A binder for this site on the CPCC family cysteine-rich protein from Ruminococcus faced a mixed chemical problem. Stretches near both ends of the target sequence, mostly loops, presented greasy and aromatic side chains alongside lysines. Covering hydrophobic surface generally pays, but covering a charge is costly unless something replaces the water around it.

The target sequence: MVLFLKRKCPCCGCKTLNTENNSMYEICPVCFWEYDPIQNDNPNYSGGANSISLFDAIHNYQKYGAISKEYISFVRNPYKFEK

The starting antibody Fv: VH: QVQLPESGPRLVKPSETLSLTCSVSGESVSSPFIFWTWIRQHPGKGLEWIGNIDHEEDTDYSPSLKTRLTISIDTSKNQFYLRLNSATAADTAVYYCARDAPAIIGGELVGLSIDVWGQGTTVTVSS VL: DIVMTQSPLSLPVTPGEPASISCRSSQSVQHNKDINDLDWYLQKPGQSPQLLIYLASNRFSGVPDRFSGSGSGTYFTLKISRVEAEDVGVYYCMQDYDTPSTFGQGTKVEIK

The two are predicted to dock like this:
């Protein structure tokens, strides 16, 4: 069994992102935010890996359970060990 | 294999603190993703979840017990603890410690299930 | 809190016959299409509980294949295809989806 340390998704706060694969390609399975260090460092920036800013994605997650309405069917509720 | 013996006083006086120890063998209490859990069973009744603690010392407590309850961990002794203040006769029960762990399905960690239980220790709260 | 309701609460059985126990949750315990955090435990007389079925339908190591679990969302079933004398005890369902984790009331299975 390979156990990876997990780090928090900046959008939903769930421990879903691999620390060893800290690339721009990793998508959080709970909210659908794609990690982007530029958007992480500049949370108002829209146009990185995600077409909306991190702040807008956080607001949408709280409202819809995903970064936007179109992704609601692609996400899942977090496991207890992710929270 | 993992074993979880409970220990502590069997008789507790009303208003005093109920204190129990779970001694973990076969696995470190610092294992990630594991929730070290306390569960009790009142005489002739069903199972009641009390609370848990993880390797980061984050705790979750049953709402009905939260104001009296502390769960803690000692990594050097490989133990975790239950402390229930202001005991009453209603706290008389068999107390279990338990390992609540995710499963591995398709190479992924998913869900949680209690896969190891202690043998249980009876605590009576009486004058 | 998610309330877990078992039926029946008492189940007298004849060895060799099938048995079925249901568990209903007041809210969904489903994480995704394949994962429901609903477990089944057996507490034999004088013993600690032991895991039988995890995540609705997966048999735990060492559990005989006469035990099977099914269901999703809010309704789940444990089936014993042919009850044996060693299967007596109290069966509990538990959700581990949300805090606090909660158990059903138990179903006492006994030989009649």
């Amino acid at each position: 069994m390979v156990l990876f340390l997990k780090r928090k998704c900046p959008c939903c706060g769930c421990k879903t992102l691999n620390t060893e694969n800290n690339s721009m390609y990793e998508i959080c399975p709970v909210c659908f935010w794609e990690y982007d260090p530029i958007q992480n460092d500049n949370p108002n920036y829209s146009g990185g890996a995600n077409s909306i800013s991190l702040f807008d994605a956080i607001h949408n997650y709280q409202k819809y359970g995903a970064i936007s309405k179109e992704y609601i069917s692609f996400v899942r509720n977090p496991y207890k060990f992710e929270k | 294999q993992v074993q979880l013996p409970e220990s502590g006083p069997r008789l507790v006086k009303p208003s005093e603190t109920l204190s129990l120890t779970c001694s973990v063998s076969g696995e470190s209490v610092s294992s990630p993703f594991i929730f070290w859990t306390w569960i009790r069973q009142h005489p002739g009744k069903g199972l009641e979840w009390i609370g848990n603690i993880d390797h980061e010392e984050d705790t979750d407590y049953s709402p009905s017990l939260k104001t009296r309850l502390t769960i803690s961990i000692d990594t050097s002794k490989n133990q975790f603890y239950l402390r229930l203040n202001s005991a009453t006769a209603a706290d008389t029960a068999v107390y279990y410690c338990a390992r609540d762990a995710p499963a591995i399905i398709g190479g992924e960690l998913v869900g949680l299930s209690i896969d190891v239980w202690g043998q249980g220790t009876t605590v009576t709260v009486s004058s | 809190d998610i309330v877990m309701t078992q039926s029946p609460l008492s189940l007298p059985v004849t060895p060799g016959e099938p048995a079925s126990i249901s568990c209903r949750s007041s809210q969904s315990v489903q994480h995704n299409k394949d994962i429901n955090d609903l477990d089944w435990y057996l507490q034999k007389p004088g013993q600690s509980p032991q895991l039988l079925i995890y995540l609705a339908s997966n048999r735990f190591s060492g559990v005989p294949d006469r035990f099977s679990g099914s269901g999703s969302g809010t309704y789940f079933t444990l089936k014993i295809s042919r009850v044996e004398a060693e299967d007596v005890g109290v069966y509990y369902c538990m959700q581990d989806y949300d805090t606090p984790s909660t158990f059903g009331q138990g179903t006492k299975v006994e030989i009649k």

The structures were modelled, so every effect on binding below is a prediction, not a measurement. Numbering runs sequentially along each chain and follows no antibody scheme.

At the start, heavy CDR-H1 and CDR-H3 covered target Leu3 and Phe81, while the light chain met target Asn77 through Lys80, plus Lys83. A script chose the edits and applied them to the current lead, initially this Fv.

## Mutant 1: light Ser101→Tyr

Light Ser101, in CDR-L3, was hydrogen-bonded to target Lys80. If I had to sum up the prediction for Ser101→Tyr briefly, it would be far worse. The complex could not be modelled reliably, so I can only infer that a ring was too bulky for the spot where serine met the lysine.

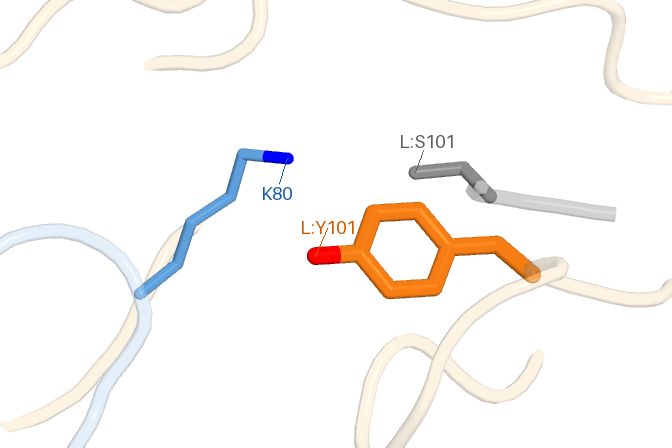
Light Ser101→Tyr beside target Lys80, with the old side chain gray, the new one orange and the target blue. Dashes in these pictures mark polar contacts in a single prediction; the text goes by what most predictions agree on, which may be fewer bonds.

## Mutant 2: heavy Leu109→Pro / light Tyr97→Phe

Heavy Leu109, in CDR-H3, lay against target Leu3 and Phe81, while light Tyr97, in CDR-L3, touched and hydrogen-bonded to target Asn77. As a variant of the starting Fv, this pair was a stronger predicted binder, and it became the current lead.

Proline kept both hydrophobic partners, and phenylalanine stayed against Asn77 without the hydrogen bond. Elsewhere, heavy Ile104 reached target Leu3, heavy Leu112 reached target Phe81, and light Gln30 gained a backbone hydrogen bond to Asn77. Proline may have steadied CDR-H3, but neither edit was tried alone, so the credit belongs to the pair.

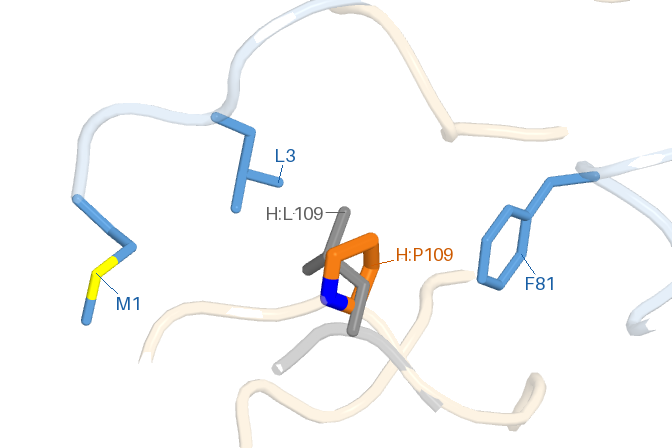
Heavy Leu109→Pro with target Met1, Leu3 and Phe81.

## Mutant 3: heavy Ile104→Tyr

Heavy Ile104, in CDR-H3, rested on target Leu3. Following Ile104→Tyr, the target was predicted to be bound worse than by the current lead. The tyrosine settled on target Met1 instead, and light Asn32 gained a hydrogen bond to target Tyr79. A compact aliphatic side chain probably fitted Leu3 better than a long, polar-tipped ring.

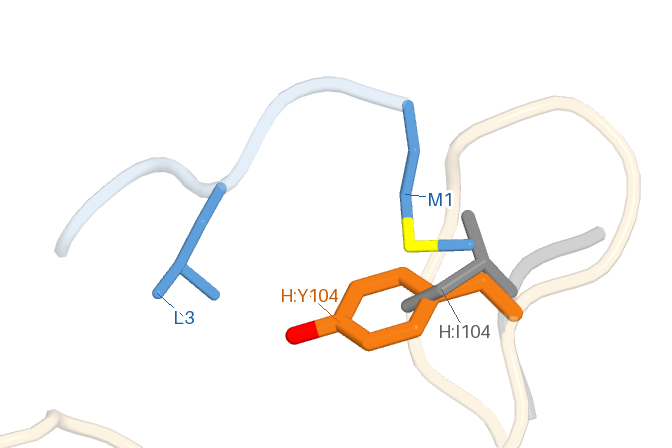
Heavy Ile104→Tyr with target Met1 and Leu3.

## Mutant 4: heavy Phe33→Asp

Heavy Phe33, in CDR-H1, bridged the target's two ends by touching Leu3, Phe4 and Phe81. If Phe33→Asp went ahead, the current lead was expected to remain the better binder.

Aspartate kept only Phe4. Heavy Ile104 and Pro109 also picked up that residue, with Ile104 leaving Leu3. The likely problem was a carboxylate among hydrophobic side chains, where it would shed water for little return.

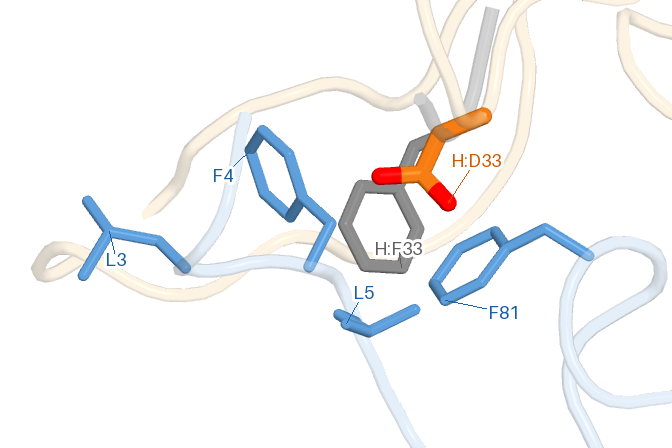
Heavy Phe33→Asp with target Leu3, Phe4, Leu5 and Phe81.

## Mutant 5: heavy Phe35→Trp

Heavy Phe35, also in CDR-H1, sat against target Phe81. In a word, the prediction for Phe35→Trp was worse. Despite its larger surface, tryptophan only grazed Phe81, suggesting that the indole could not seat itself where the phenyl ring had.

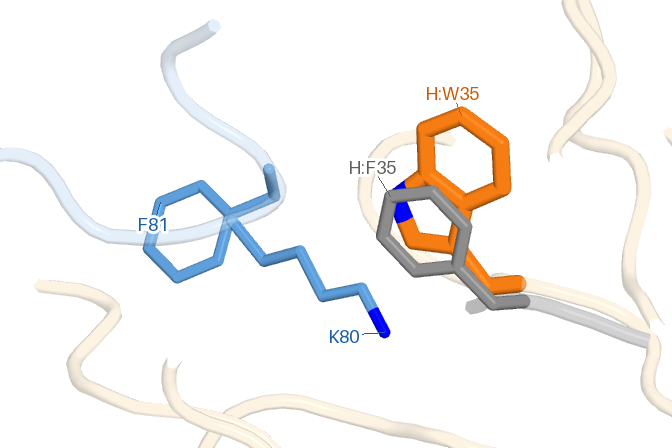
Heavy Phe35→Trp with target Lys80 and Phe81.

## Mutant 6: heavy Pro32→Ala / heavy Phe33→Asp

In CDR-H1, heavy Pro32 touched target Leu5, and Phe33 touched target Leu3, Phe4 and Phe81. As a variant of the current lead, the double mutant was a weaker predicted binder.

Alanine made no consistent contact, and aspartate again held only Phe4. Lost hydrophobic packing was the probable cause, but aspartate had already hurt by itself, so alanine's share was unclear.

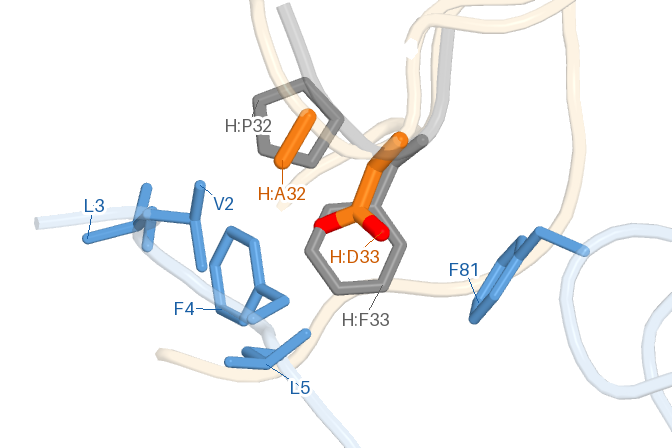
Heavy Pro32→Ala / Phe33→Asp with target Leu3, Phe4, Leu5 and Phe81.

## Mutant 7: light Phe97→Arg

Light Phe97 leaned on target Asn77. Following Phe97→Arg, the target was predicted to be bound about as well as before, and the edit was not kept.

Arginine merely brushed target Asn77, Lys80 and Lys83. Its neighbor, light Asp98, traded a salt bridge with Lys83 for a backbone hydrogen bond to Lys80. Either those changes offset one another or the ring had contributed little.

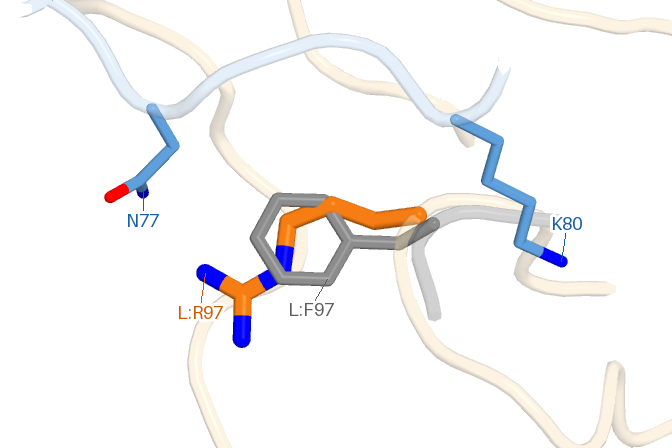
Light Phe97→Arg with target Asn77 and Lys80.

## Mutant 8: heavy Phe35→Tyr / heavy Ile104→Pro

Heavy Phe35 contacted target Phe81, and heavy Ile104 contacted target Leu3. If both edits went ahead, the current lead was expected to be the better binder by far.

No trustworthy binding arrangement emerged. The added hydroxyl might have crowded Phe81, or proline might have distorted CDR-H3, but the two effects could not be separated.

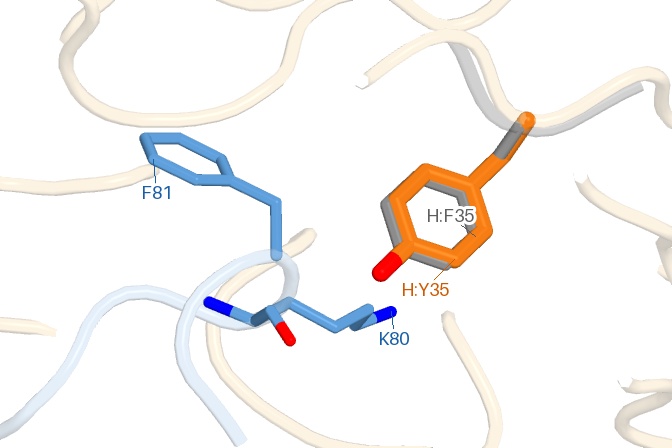
Heavy Phe35→Tyr with target Lys80 and Phe81.

## Mutant 9: heavy Phe33→Trp

This edit enlarged the heavy-chain ring lying against target Leu3, Phe4 and Phe81. My one-word summary of the computed effect would be neutral, so phenylalanine stayed.

Tryptophan retained those partners and added target Lys6, while heavy Asp58 gained a salt bridge with target Lys15. There was apparently room for a bigger hydrophobe, although the extra contacts brought no clear benefit.

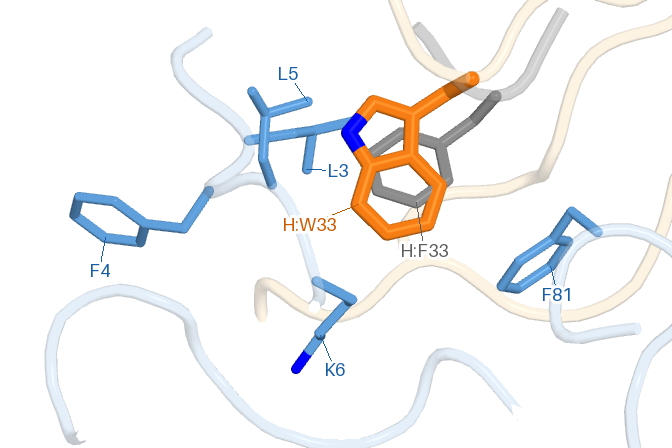
Heavy Phe33→Trp with target Leu3, Phe4, Lys6 and Phe81.

## Mutant 10: heavy Val110→Leu

Heavy Val110, in CDR-H3, pressed against target Tyr79. As a variant of the current lead, Val110→Leu was modelled as a weaker binder. Leucine still touched Tyr79, so the contacts did not explain the drop. Perhaps valine's beta branching helped hold the loop's shape.

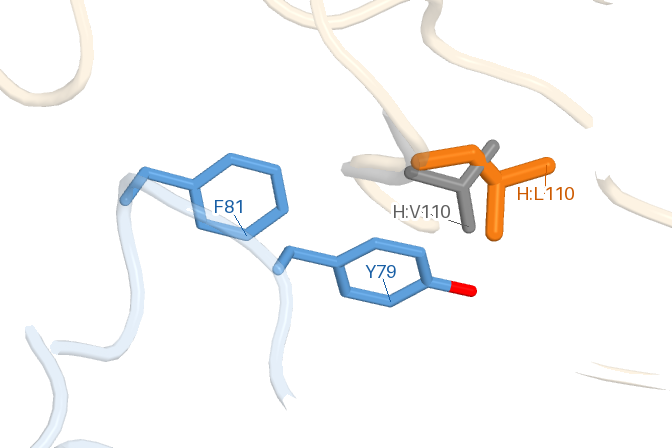
Heavy Val110→Leu with target Tyr79 and Phe81.

## Mutant 11: heavy Gly111→Val

Heavy Gly111, next along CDR-H3, only skimmed target Tyr79 and Phe81. Following Gly111→Val, predicted binding was far worse than for the current lead.

The model gave no dependable complex to inspect. Glycine may have left necessary room for the target's rings, or adopted backbone angles that valine tolerates poorly.

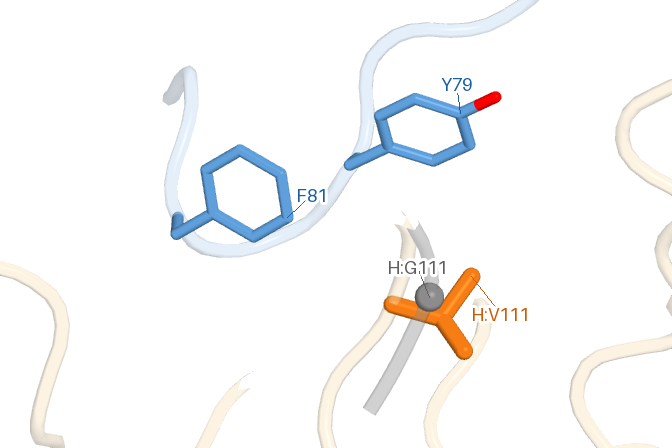
Heavy Gly111→Val with target Tyr79 and Phe81.

## Mutant 12: heavy Phe33→Val / light Asp96→Trp

Heavy Phe33 touched target Leu3, Phe4 and Phe81, while light Asp96, in CDR-L3, formed a salt bridge with target Lys80. If this pair went ahead, the current lead was predicted to remain much the better binder.

The Fv could not be placed with confidence. Replacing the lysine's counter-charge with a bulky indole looked costly, but this mutant alone could not assign blame.

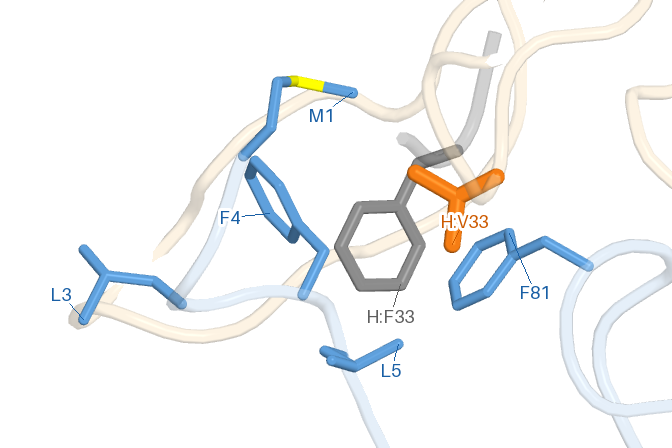
Heavy Phe33→Val with target Leu3, Phe4 and Phe81.

## Mutant 13: heavy Gly107→Ala

Heavy Gly107, in CDR-H3, made glancing contact with target Leu3. If I had to give the prediction for Gly107→Ala one word, it would be neutral. Alanine touched Leu3 just as lightly and was not carried forward. This position presumably had space to spare for a methyl group.

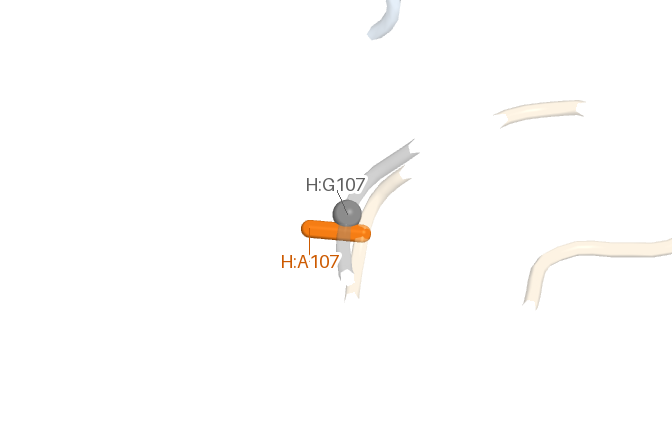
Heavy Gly107→Ala, with no target residue near enough to draw.

## Mutant 14: heavy Leu112→Gln

Heavy Leu112, in CDR-H3, lay against target Lys80 and Phe81. As a variant of the current lead, Leu112→Gln was a stronger predicted binder and took its place.

Glutamine kept the Lys80 contact but let go of Phe81. The lysine gained a hydrogen bond with heavy Asn52 and a salt bridge with heavy Asp100, while losing its bond to light Ser101. My inference is that an amide made a more hospitable neighbor for the charge than leucine had.

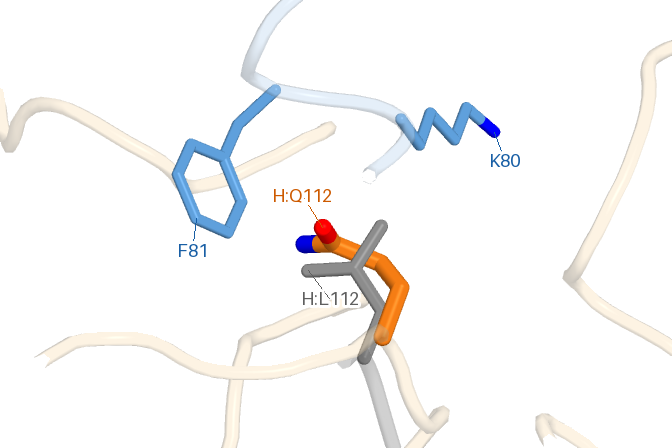
Heavy Leu112→Gln with target Lys80 and Phe81.

## Mutant 15: light His31→Tyr

Light His31, in CDR-L1, touched target Tyr79 and hydrogen-bonded to the backbone of target Asn77 and Pro78. Its own backbone also paired with that of Asn77. Following His31→Tyr, the target was predicted to be bound better, making this the current lead.

Tyrosine kept the backbone pairing and lay across Asn77, Pro78 and Tyr79, so broader packing probably outweighed the lost side-chain hydrogen bonds. Target Lys80 switched from heavy Asn52 and Asp100 to hydrogen bonds with light Asp98 and Ser101, and light Phe97 lost a backbone bond to target Lys83.

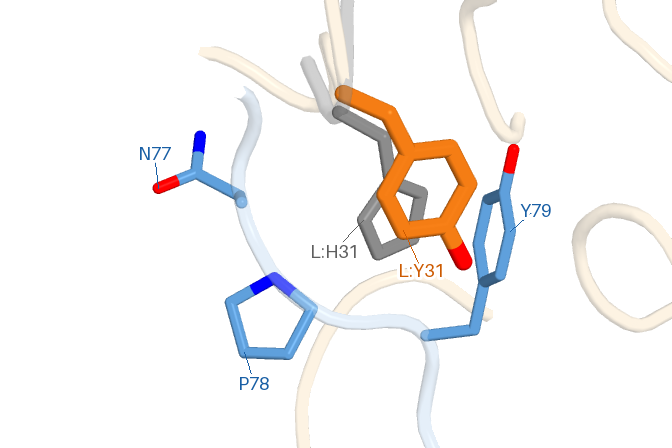
Light His31→Tyr with target Asn77, Pro78 and Tyr79.

## Mutant 16: heavy Phe33→Val

Heavy Phe33 now contacted target Leu3 and Phe81. If Phe33→Val went ahead, the current lead was expected to be roughly matched as a binder, so it stayed unchanged.

Valine touched target Phe4 and Phe81. Heavy Ile104 moved from target Met1 and Leu3 to Phe4, which heavy Pro109 also reached. The patch seemed able to repack around a smaller hydrophobe. That pointed to light Asp96→Trp as the main trouble in mutant 12, although the background had since changed.

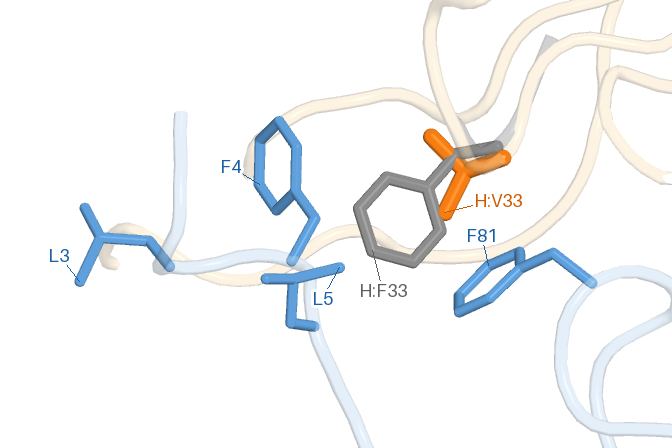
Heavy Phe33→Val with target Leu3, Phe4, Leu5 and Phe81.

## The final design and what the target wanted

The best design was mutant 15, carrying heavy Leu109→Pro / Leu112→Gln and light His31→Tyr / Tyr97→Phe. It was predicted to bind far better than the starting Fv, with moderate confidence in the modelled interface.

Its sequence: VH: QVQLPESGPRLVKPSETLSLTCSVSGESVSSPFIFWTWIRQHPGKGLEWIGNIDHEEDTDYSPSLKTRLTISIDTSKNQFYLRLNSATAADTAVYYCARDAPAIIGGEPVGQSIDVWGQGTTVTVSS VL: DIVMTQSPLSLPVTPGEPASISCRSSQSVQYNKDINDLDWYLQKPGQSPQLLIYLASNRFSGVPDRFSGSGSGTYFTLKISRVEAEDVGVYYCMQDFDTPSTFGQGTKVEIK

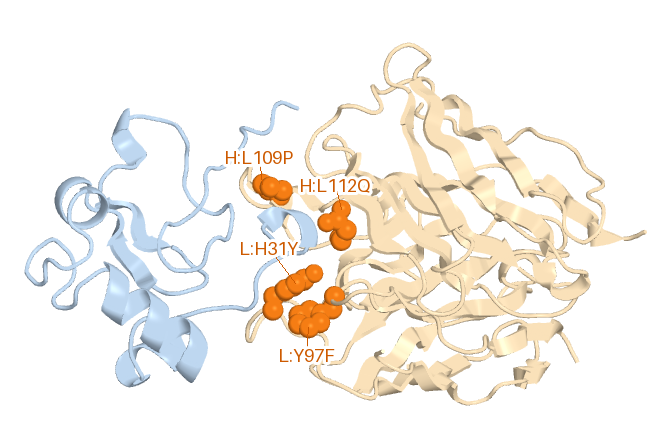
The whole final complex, with the target pale blue, the binder pale orange and the side chains changed from the start as orange spheres.

Over target Leu3 and Phe81, the predictions favored well-fitted hydrophobes: heavy Phe35, Ile104 and Pro109, the last introduced only together with light Phe97. Heavy position 33 accepted phenylalanine, tryptophan or valine. Along target Asn77 to Tyr79, they favored the broad ring of light Tyr31, with heavy Val110 and Gly111 beside Tyr79. Around target Lys80, they favored polar company from light Asp96, light Ser101 and heavy Gln112, although the lysine's exact partners shifted between models.

They argued against aspartate at heavy 33, larger side chains at heavy 35, 104, 110 and 111, and bulky aromatics at light 101 and probably light 96. Overall, they favored covering the greasy patch without overfilling it, while leaving target Lys80 room and a counter-charge.